The target was TusB, a sulfurtransferase complex subunit from Vibrio. The site was a largely helical surface, bordered by loops and strands, where aromatic and aliphatic side chains lay among polar and acidic ones.

Target sequence: MLHIVKSQTAINEAMQYAASQDIILLVEDAVYAANTHHHAFEYLSNGKLAIYVLMPDVDARGLRSCIDDNVVKADFNDWVTLTEAHETTLTWE

Starting minibinder, 64 residues: RLLYEFKKGNPVVFVINALENLFGEEGRKLAKKFKKIVKKKSEKEQKKLAYKMFEIVLYMYSKQ

All structures were predicted, and effects on binding were calculated from their interfaces rather than measured.

At the start, the binder's fourth helix laid Met53, Ile56, Tyr59 and Met60 over the target's hydrophobic patch of Phe76, Trp79 and Val80. From the third helix, Leu30, Lys33 and Ile37 followed the target from Phe76 to Glu84. Each design was made from the best one so far, called the parent, and compared with it.

The swap K33E sharply decreased predicted affinity. In the parent, binder Lys33 hydrogen-bonded to target Asn77 and Thr81 and rested against both, as well as Val80. Glutamate only grazed Asn77. Being shorter and unable to donate hydrogen bonds when charged, it probably could replace neither the lysine's tip nor its long stem.

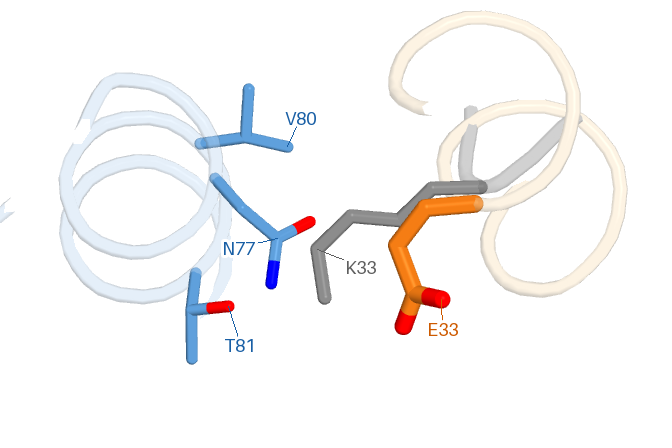
K33E, with the old side chain in gray, the new one in orange, and target Asn77, Val80 and Thr81 in blue. Here and below, any dashes link polar atoms that lie close in one sampled model; the text counts only contacts that most of the models share.

The pair K33Y and L49H was strongly disfavored by the calculation. It replaced the same hydrogen-bonding lysine along with binder Leu49, which had leaned from the fourth helix onto target Thr83 and Glu84. The binder could not be placed reliably, so the new contacts and each swap's share of the loss were unknown.

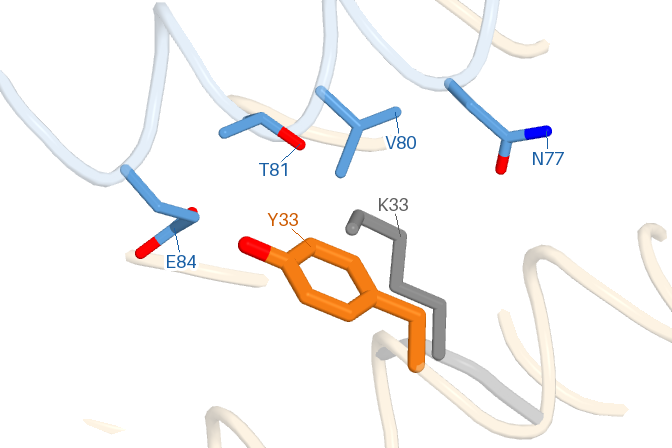
K33Y beside target Asn77, Val80, Thr81 and Glu84.

M60W, in the fourth helix, was far inferior by the score. Tryptophan met target Phe76 as methionine had, but binder Glu26 and Leu30 lost that ring, and Lys33 left target Val80. Binder Glu26 also came near the like-charged target Asp75. The bulky indole may have displaced the third helix, at a cost that new contacts elsewhere did not repay.

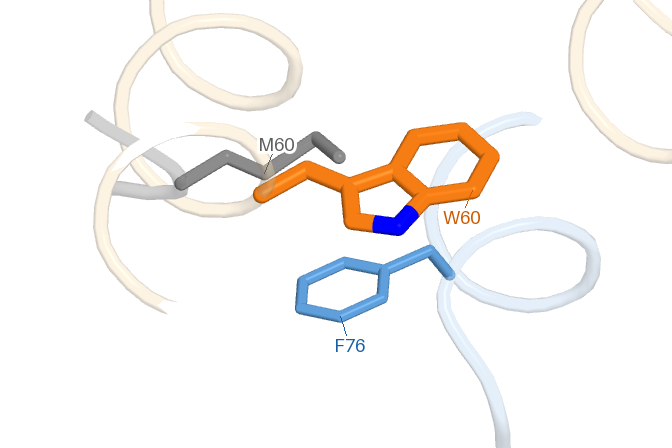
M60W and target Phe76.

With L3E, V38L and K52R together, predicted affinity increased, and this design became the parent. Binder positions 3 and 38, in the first and third helices, had no lasting contact with the target before or after. On the fourth helix, Arg52 kept lysine's hydrogen bonds to the target backbone at Thr83, His86 and Glu87, added one to Thr89, and lay against Glu87 and Thr88. Its broad guanidinium group plausibly suited this cluster of acceptors, although the swap was not tested alone. The gain came despite a lost salt bridge between binder Lys48 and target Glu87.

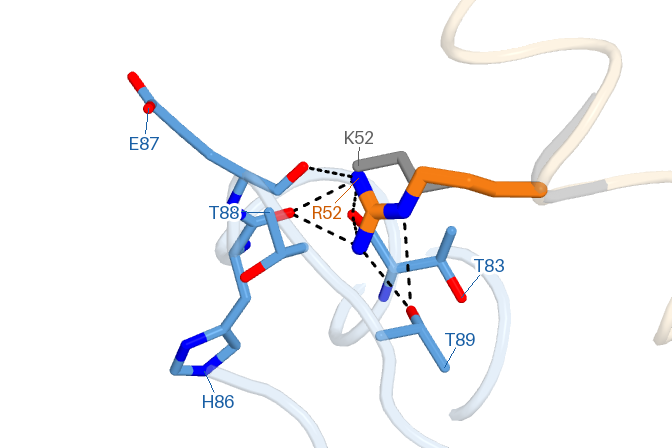
K52R among target Thr83, His86, Glu87, Thr88 and Thr89.

The calculation disfavored K41A combined with M53F. Binder Lys41, in a loop, had only brushed target Glu84; alanine lost that contact, while binder Lys40 formed a salt bridge there. Phe53 kept methionine's contact with target Val80 and extended to Thr83, which binder Leu49 relinquished. The rigid ring may have crowded its neighbor, though either swap could have been responsible.

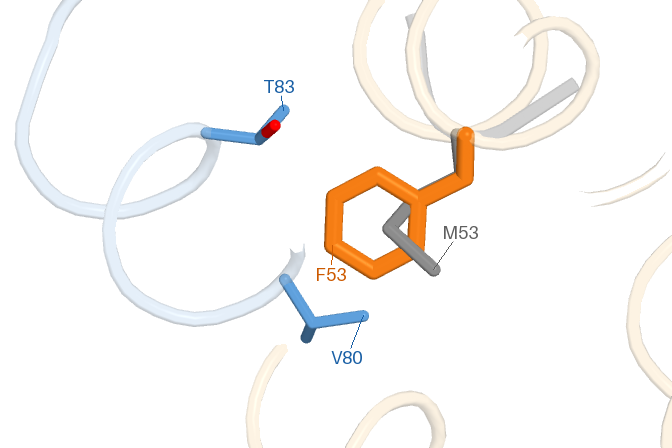
M53F next to target Val80 and Thr83.

A design carrying K33E and E55D was far inferior to the parent by the score. Binder Glu33 again gave up the hydrogen bonds to target Asn77 and Thr81. On the fourth helix, Glu55 had formed a salt bridge with target Lys6, which the shorter aspartate did not maintain. K33E had been costly enough alone that any added cost of E55D was unclear.

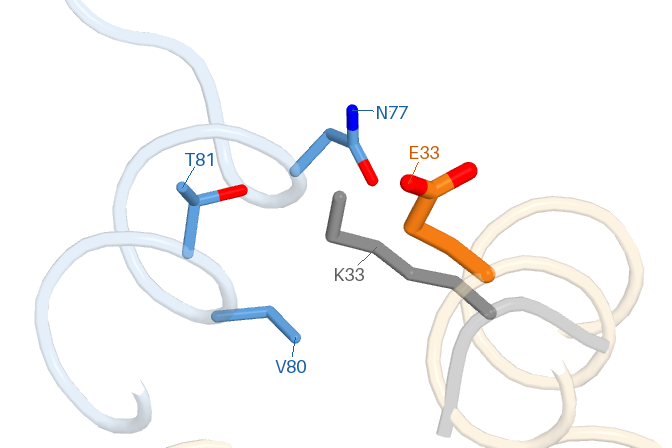
K33E facing target Asn77, Val80 and Thr81.

M53L with I56N brought a large decrease in predicted affinity. Binder Met53 had covered target Val80, and Ile56 had covered both Trp79 and Val80. No dependable binding arrangement emerged for the variant. A polar amide would be expected to suit that greasy surface poorly, but its effect could not be separated from the change at 53.

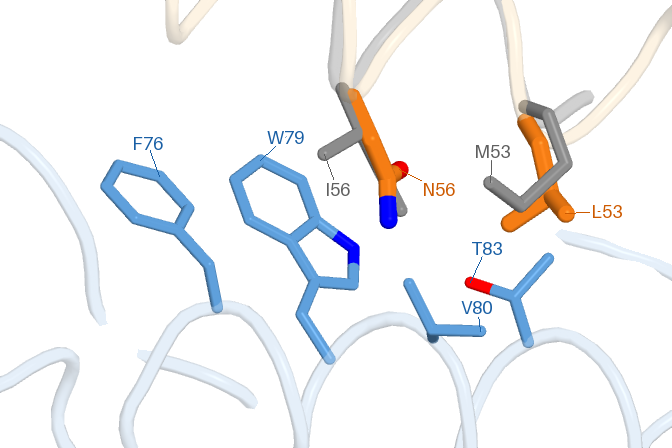
I56N and M53L with target Phe76, Trp79, Val80 and Thr83.

The combination of L30P, E55L and I56A was heavily disfavored by the calculation. In the parent, these binder positions met target Phe76 and Asn77, Lys6, and Trp79 and Val80, respectively. The variant's placement was too uncertain to read contacts from. Proline could have distorted the third helix, and alanine could have left the hydrophobic patch underfilled.

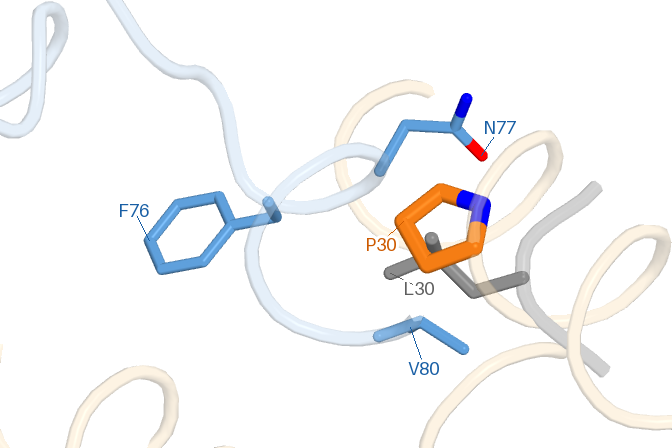
L30P near target Phe76, Asn77 and Val80.

When L30Y, I37Y and I56Y were introduced together, predicted affinity decreased steeply. Binder Leu30 and Ile56 had sat on the target's hydrophobic patch, and Ile37 against target Glu84. The prediction yielded no trustworthy complex. Large rings may not have fitted where smaller aliphatic side chains had, but no single tyrosine could be blamed.

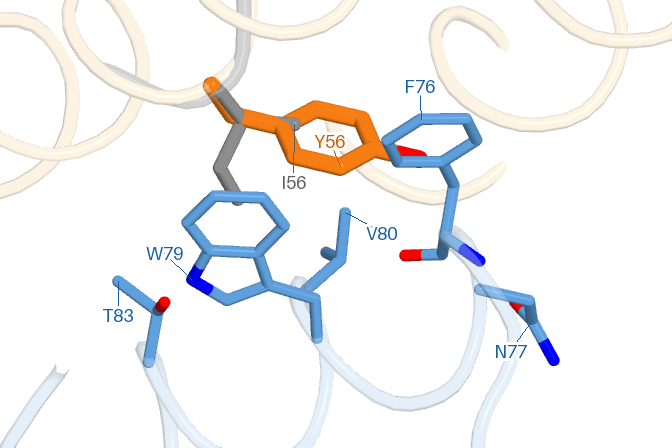
I56Y, overlaid on the parent's pose, with target Phe76, Asn77, Trp79, Val80 and Thr83.

K41R plus L49F left predicted affinity about the same, and the parent was retained. Arginine in the binder's loop skimmed target Glu84 just as lysine had. Phe49 kept the contact with target Thr83 and added Glu84, while binder Tyr59 gained a hydrogen bond to the backbone of target Glu28. These additions brought no clear net benefit.

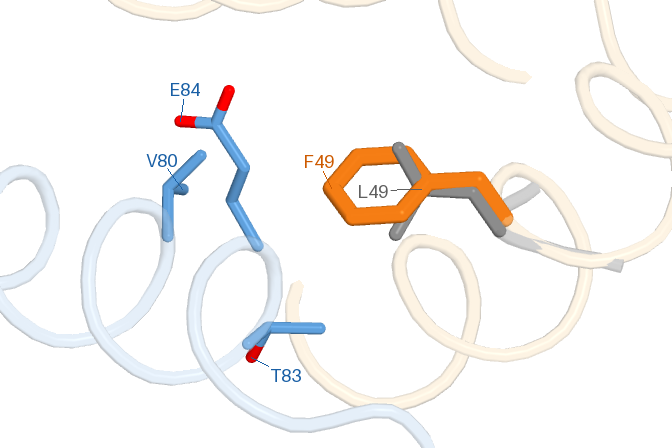
L49F alongside target Val80, Thr83 and Glu84.

K33F and M60S made a design that was much inferior by the score. Binder Phe33 still lay against target Asn77 and Val80, but it offered no hydrogen bonds and lost Thr81. The small Ser60 no longer reached target Phe76. Polar anchoring and hydrophobic cover were thus lost together, and either could have mattered.

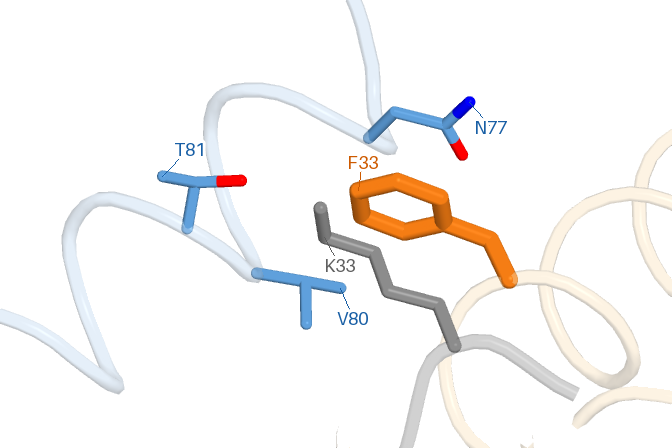
K33F with target Asn77, Val80 and Thr81.

The single swap Y59N was favored by the calculation and carried forward. On the binder's fourth helix, tyrosine had touched target Val27, Glu28, Leu54, Phe76 and Trp79 and hydrogen-bonded to Asp57. Asparagine kept only the hydrogen bond and the contacts with the aromatic residues. Meanwhile binder Arg52, Met53 and Lys63 gained packing against target Thr89, Thr83 and Pro56, respectively. The smaller residue may have let the helix settle more closely along its length.

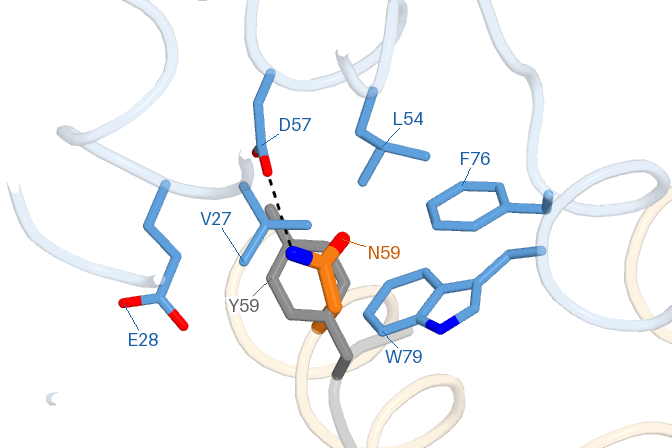
Y59N amid target Val27, Glu28, Leu54, Asp57, Phe76 and Trp79.

Pairing E26W with the reversal N59Y greatly decreased predicted affinity. Trp26, on the binder's third helix, kept glutamate's contact with target Phe76 and added Asp75. Tyrosine regained target Leu54, but binder Arg52 and Lys63 lost their packing against target Thr89 and Pro56. That fitted the idea that a ring at 59 held the helix away, although tryptophan may also have contributed.

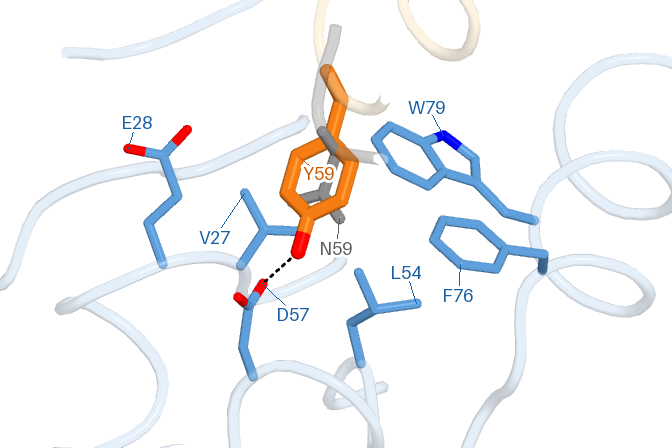
N59Y with target Val27, Glu28, Leu54, Asp57, Phe76 and Trp79.

The calculation strongly disfavored R52S with I56V. Binder Arg52 had hydrogen-bonded to target Thr89 and to the backbone of Thr83, His86, Glu87 and Thr88, a spread that serine was probably too short to span. Valine also trimmed the side chain covering target Trp79 and Val80. With no reliable model of the complex, both explanations remained inferences.

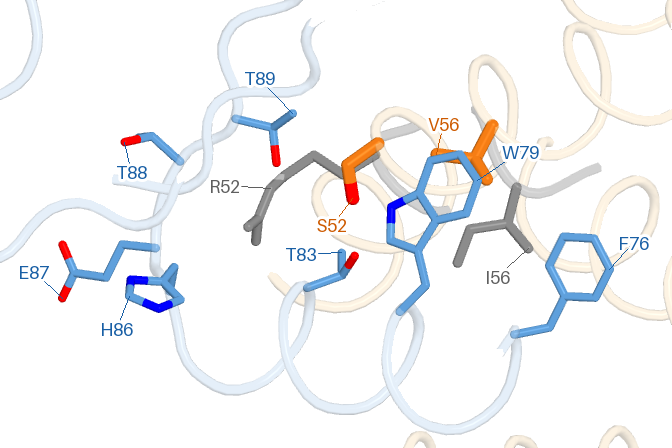
R52S and I56V, overlaid on the parent's pose, with target Phe76, Trp79, Thr83 and His86 through Thr89.

I37M, R52L and I56R together were far inferior by the score. Leucine could not supply the side-chain hydrogen bonds of binder Arg52, and arginine at 56 put a charge where isoleucine had met target Trp79 and Val80. Both seemed likelier liabilities than methionine near target Glu84, but the binder's position was left unresolved.

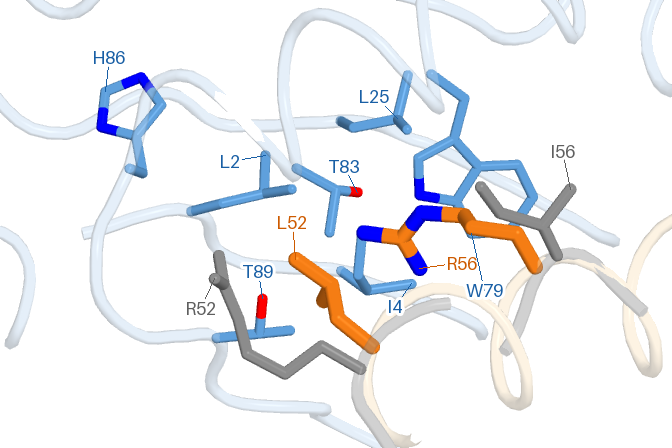
R52L and I56R, superimposed on the parent's pose, with target residues including Trp79, Thr83, His86 and Thr89.

Predicted affinity increased with L19W and E55L, and both passed into the new parent. Leu19, on the binder's second helix, had made no consistent target contact, whereas tryptophan reached target Val80. Binder Leu55 exchanged glutamate's salt bridge to target Lys6 and hydrogen bond to Thr91 for packing against Thr91. Added nonpolar burial may have outweighed those losses and the loosening of binder Glu26 from target Phe76, though neither swap was isolated.

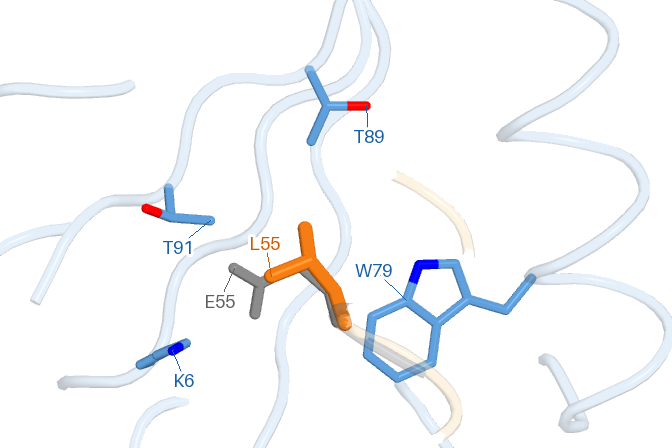
E55L beside target Lys6, Trp79, Thr89 and Thr91.

The design with E26M, K40L and R52M was strongly disfavored by the calculation. On the binder's third helix, Glu26 and Lys40 had made only glancing contact with target Phe76 and Glu84, while Arg52 had been extensively hydrogen-bonded. No credible docking was obtained. Methionine's lack of side-chain donors at 52 was the most plausible cause, without being proven.

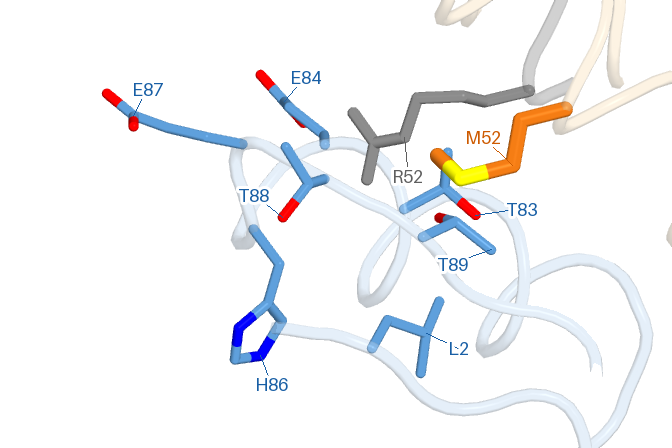
R52M, overlaid on the parent's pose, with target residues including Thr83, His86, Glu87 and Thr89.

R52Y, M53Y and I56V produced a large decrease in predicted affinity. The binder shifted on the target, leaving its Tyr52 without a stable partner and its Leu55 away from target Thr91. Tyr53 held target Val80 but lost Thr83, and Val56 met target Phe76 and Trp79 instead of Trp79 and Val80. Losing the arginine may have freed the helix to slide, with the other swaps possibly assisting.

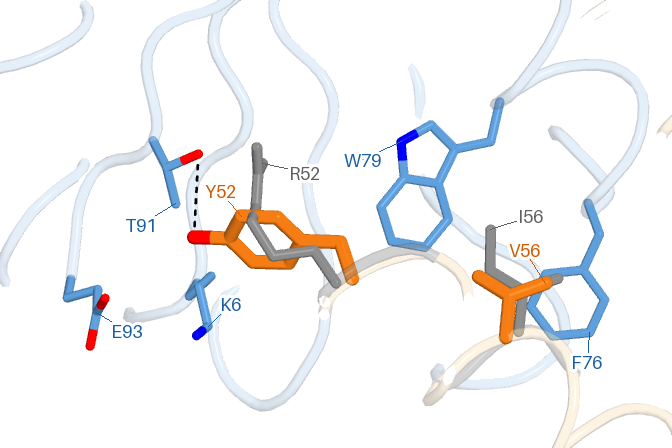
R52Y and I56V, with the parent laid onto the new pose, near target Lys6, Phe76, Trp79, Thr91 and Glu93.

K63Y was about level with the parent by the score and was not adopted. Near the end of the fourth helix, binder Lys63 had rested on target Pro56 and Asp57 and formed a salt bridge with the latter. Tyrosine hydrogen-bonded to Asp57 and the Pro56 backbone and lay against target Pro56 and Ala60, apparently an even exchange.

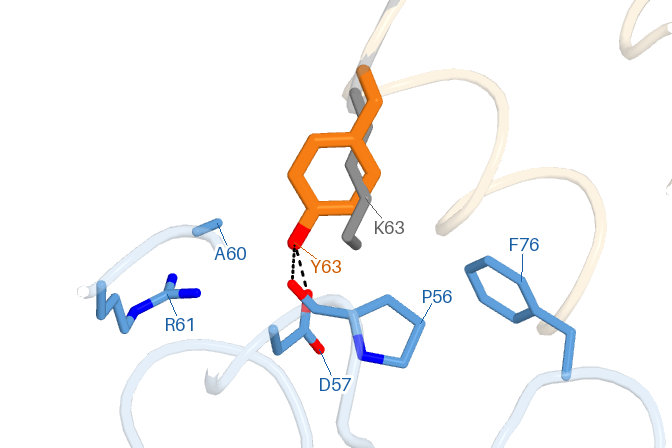
K63Y with target Pro56, Asp57, Ala60, Arg61 and Phe76.

The best design overall carried L3E, L19W, V38L, K52R, E55L and Y59N. It was far superior to the starting binder by the score, and its interface was predicted with confidence.

Final sequence: RLEYEFKKGNPVVFVINAWENLFGEEGRKLAKKFKKILKKKSEKEQKKLAYRMFLIVLNMYSKQ

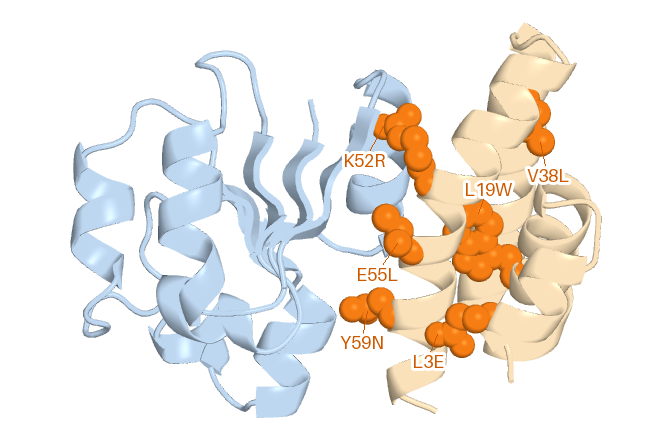
The whole final complex, with the target in pale blue, the binder in pale orange, and side chains that differ from the start as orange spheres.

The predictions favored a binder that covered target Phe76, Trp79 and Val80 with moderately sized nonpolar side chains, as Leu30, Met53, Ile56 and Met60 did. They also favored long hydrogen-bond donors beside that patch: binder Lys33 toward target Asn77 and Thr81, and Arg52 toward target Thr89 and the backbone of Thr83, His86 and Glu87. At binder position 59, a compact asparagine bonded to target Asp57 was preferred over tyrosine. Binder Trp19 and Leu55, on target Val80 and Thr91, were favored as a pair, while arginine at binder position 41 with phenylalanine at 49, or tyrosine at 63, was tolerated.

The clearest things to avoid, by the calculation, were glutamate at binder position 33 and tryptophan at 60, each tested alone. Every design that replaced binder Arg52 or Ile56 was also strongly disfavored, though always with other swaps present, so the predictions argued for keeping both.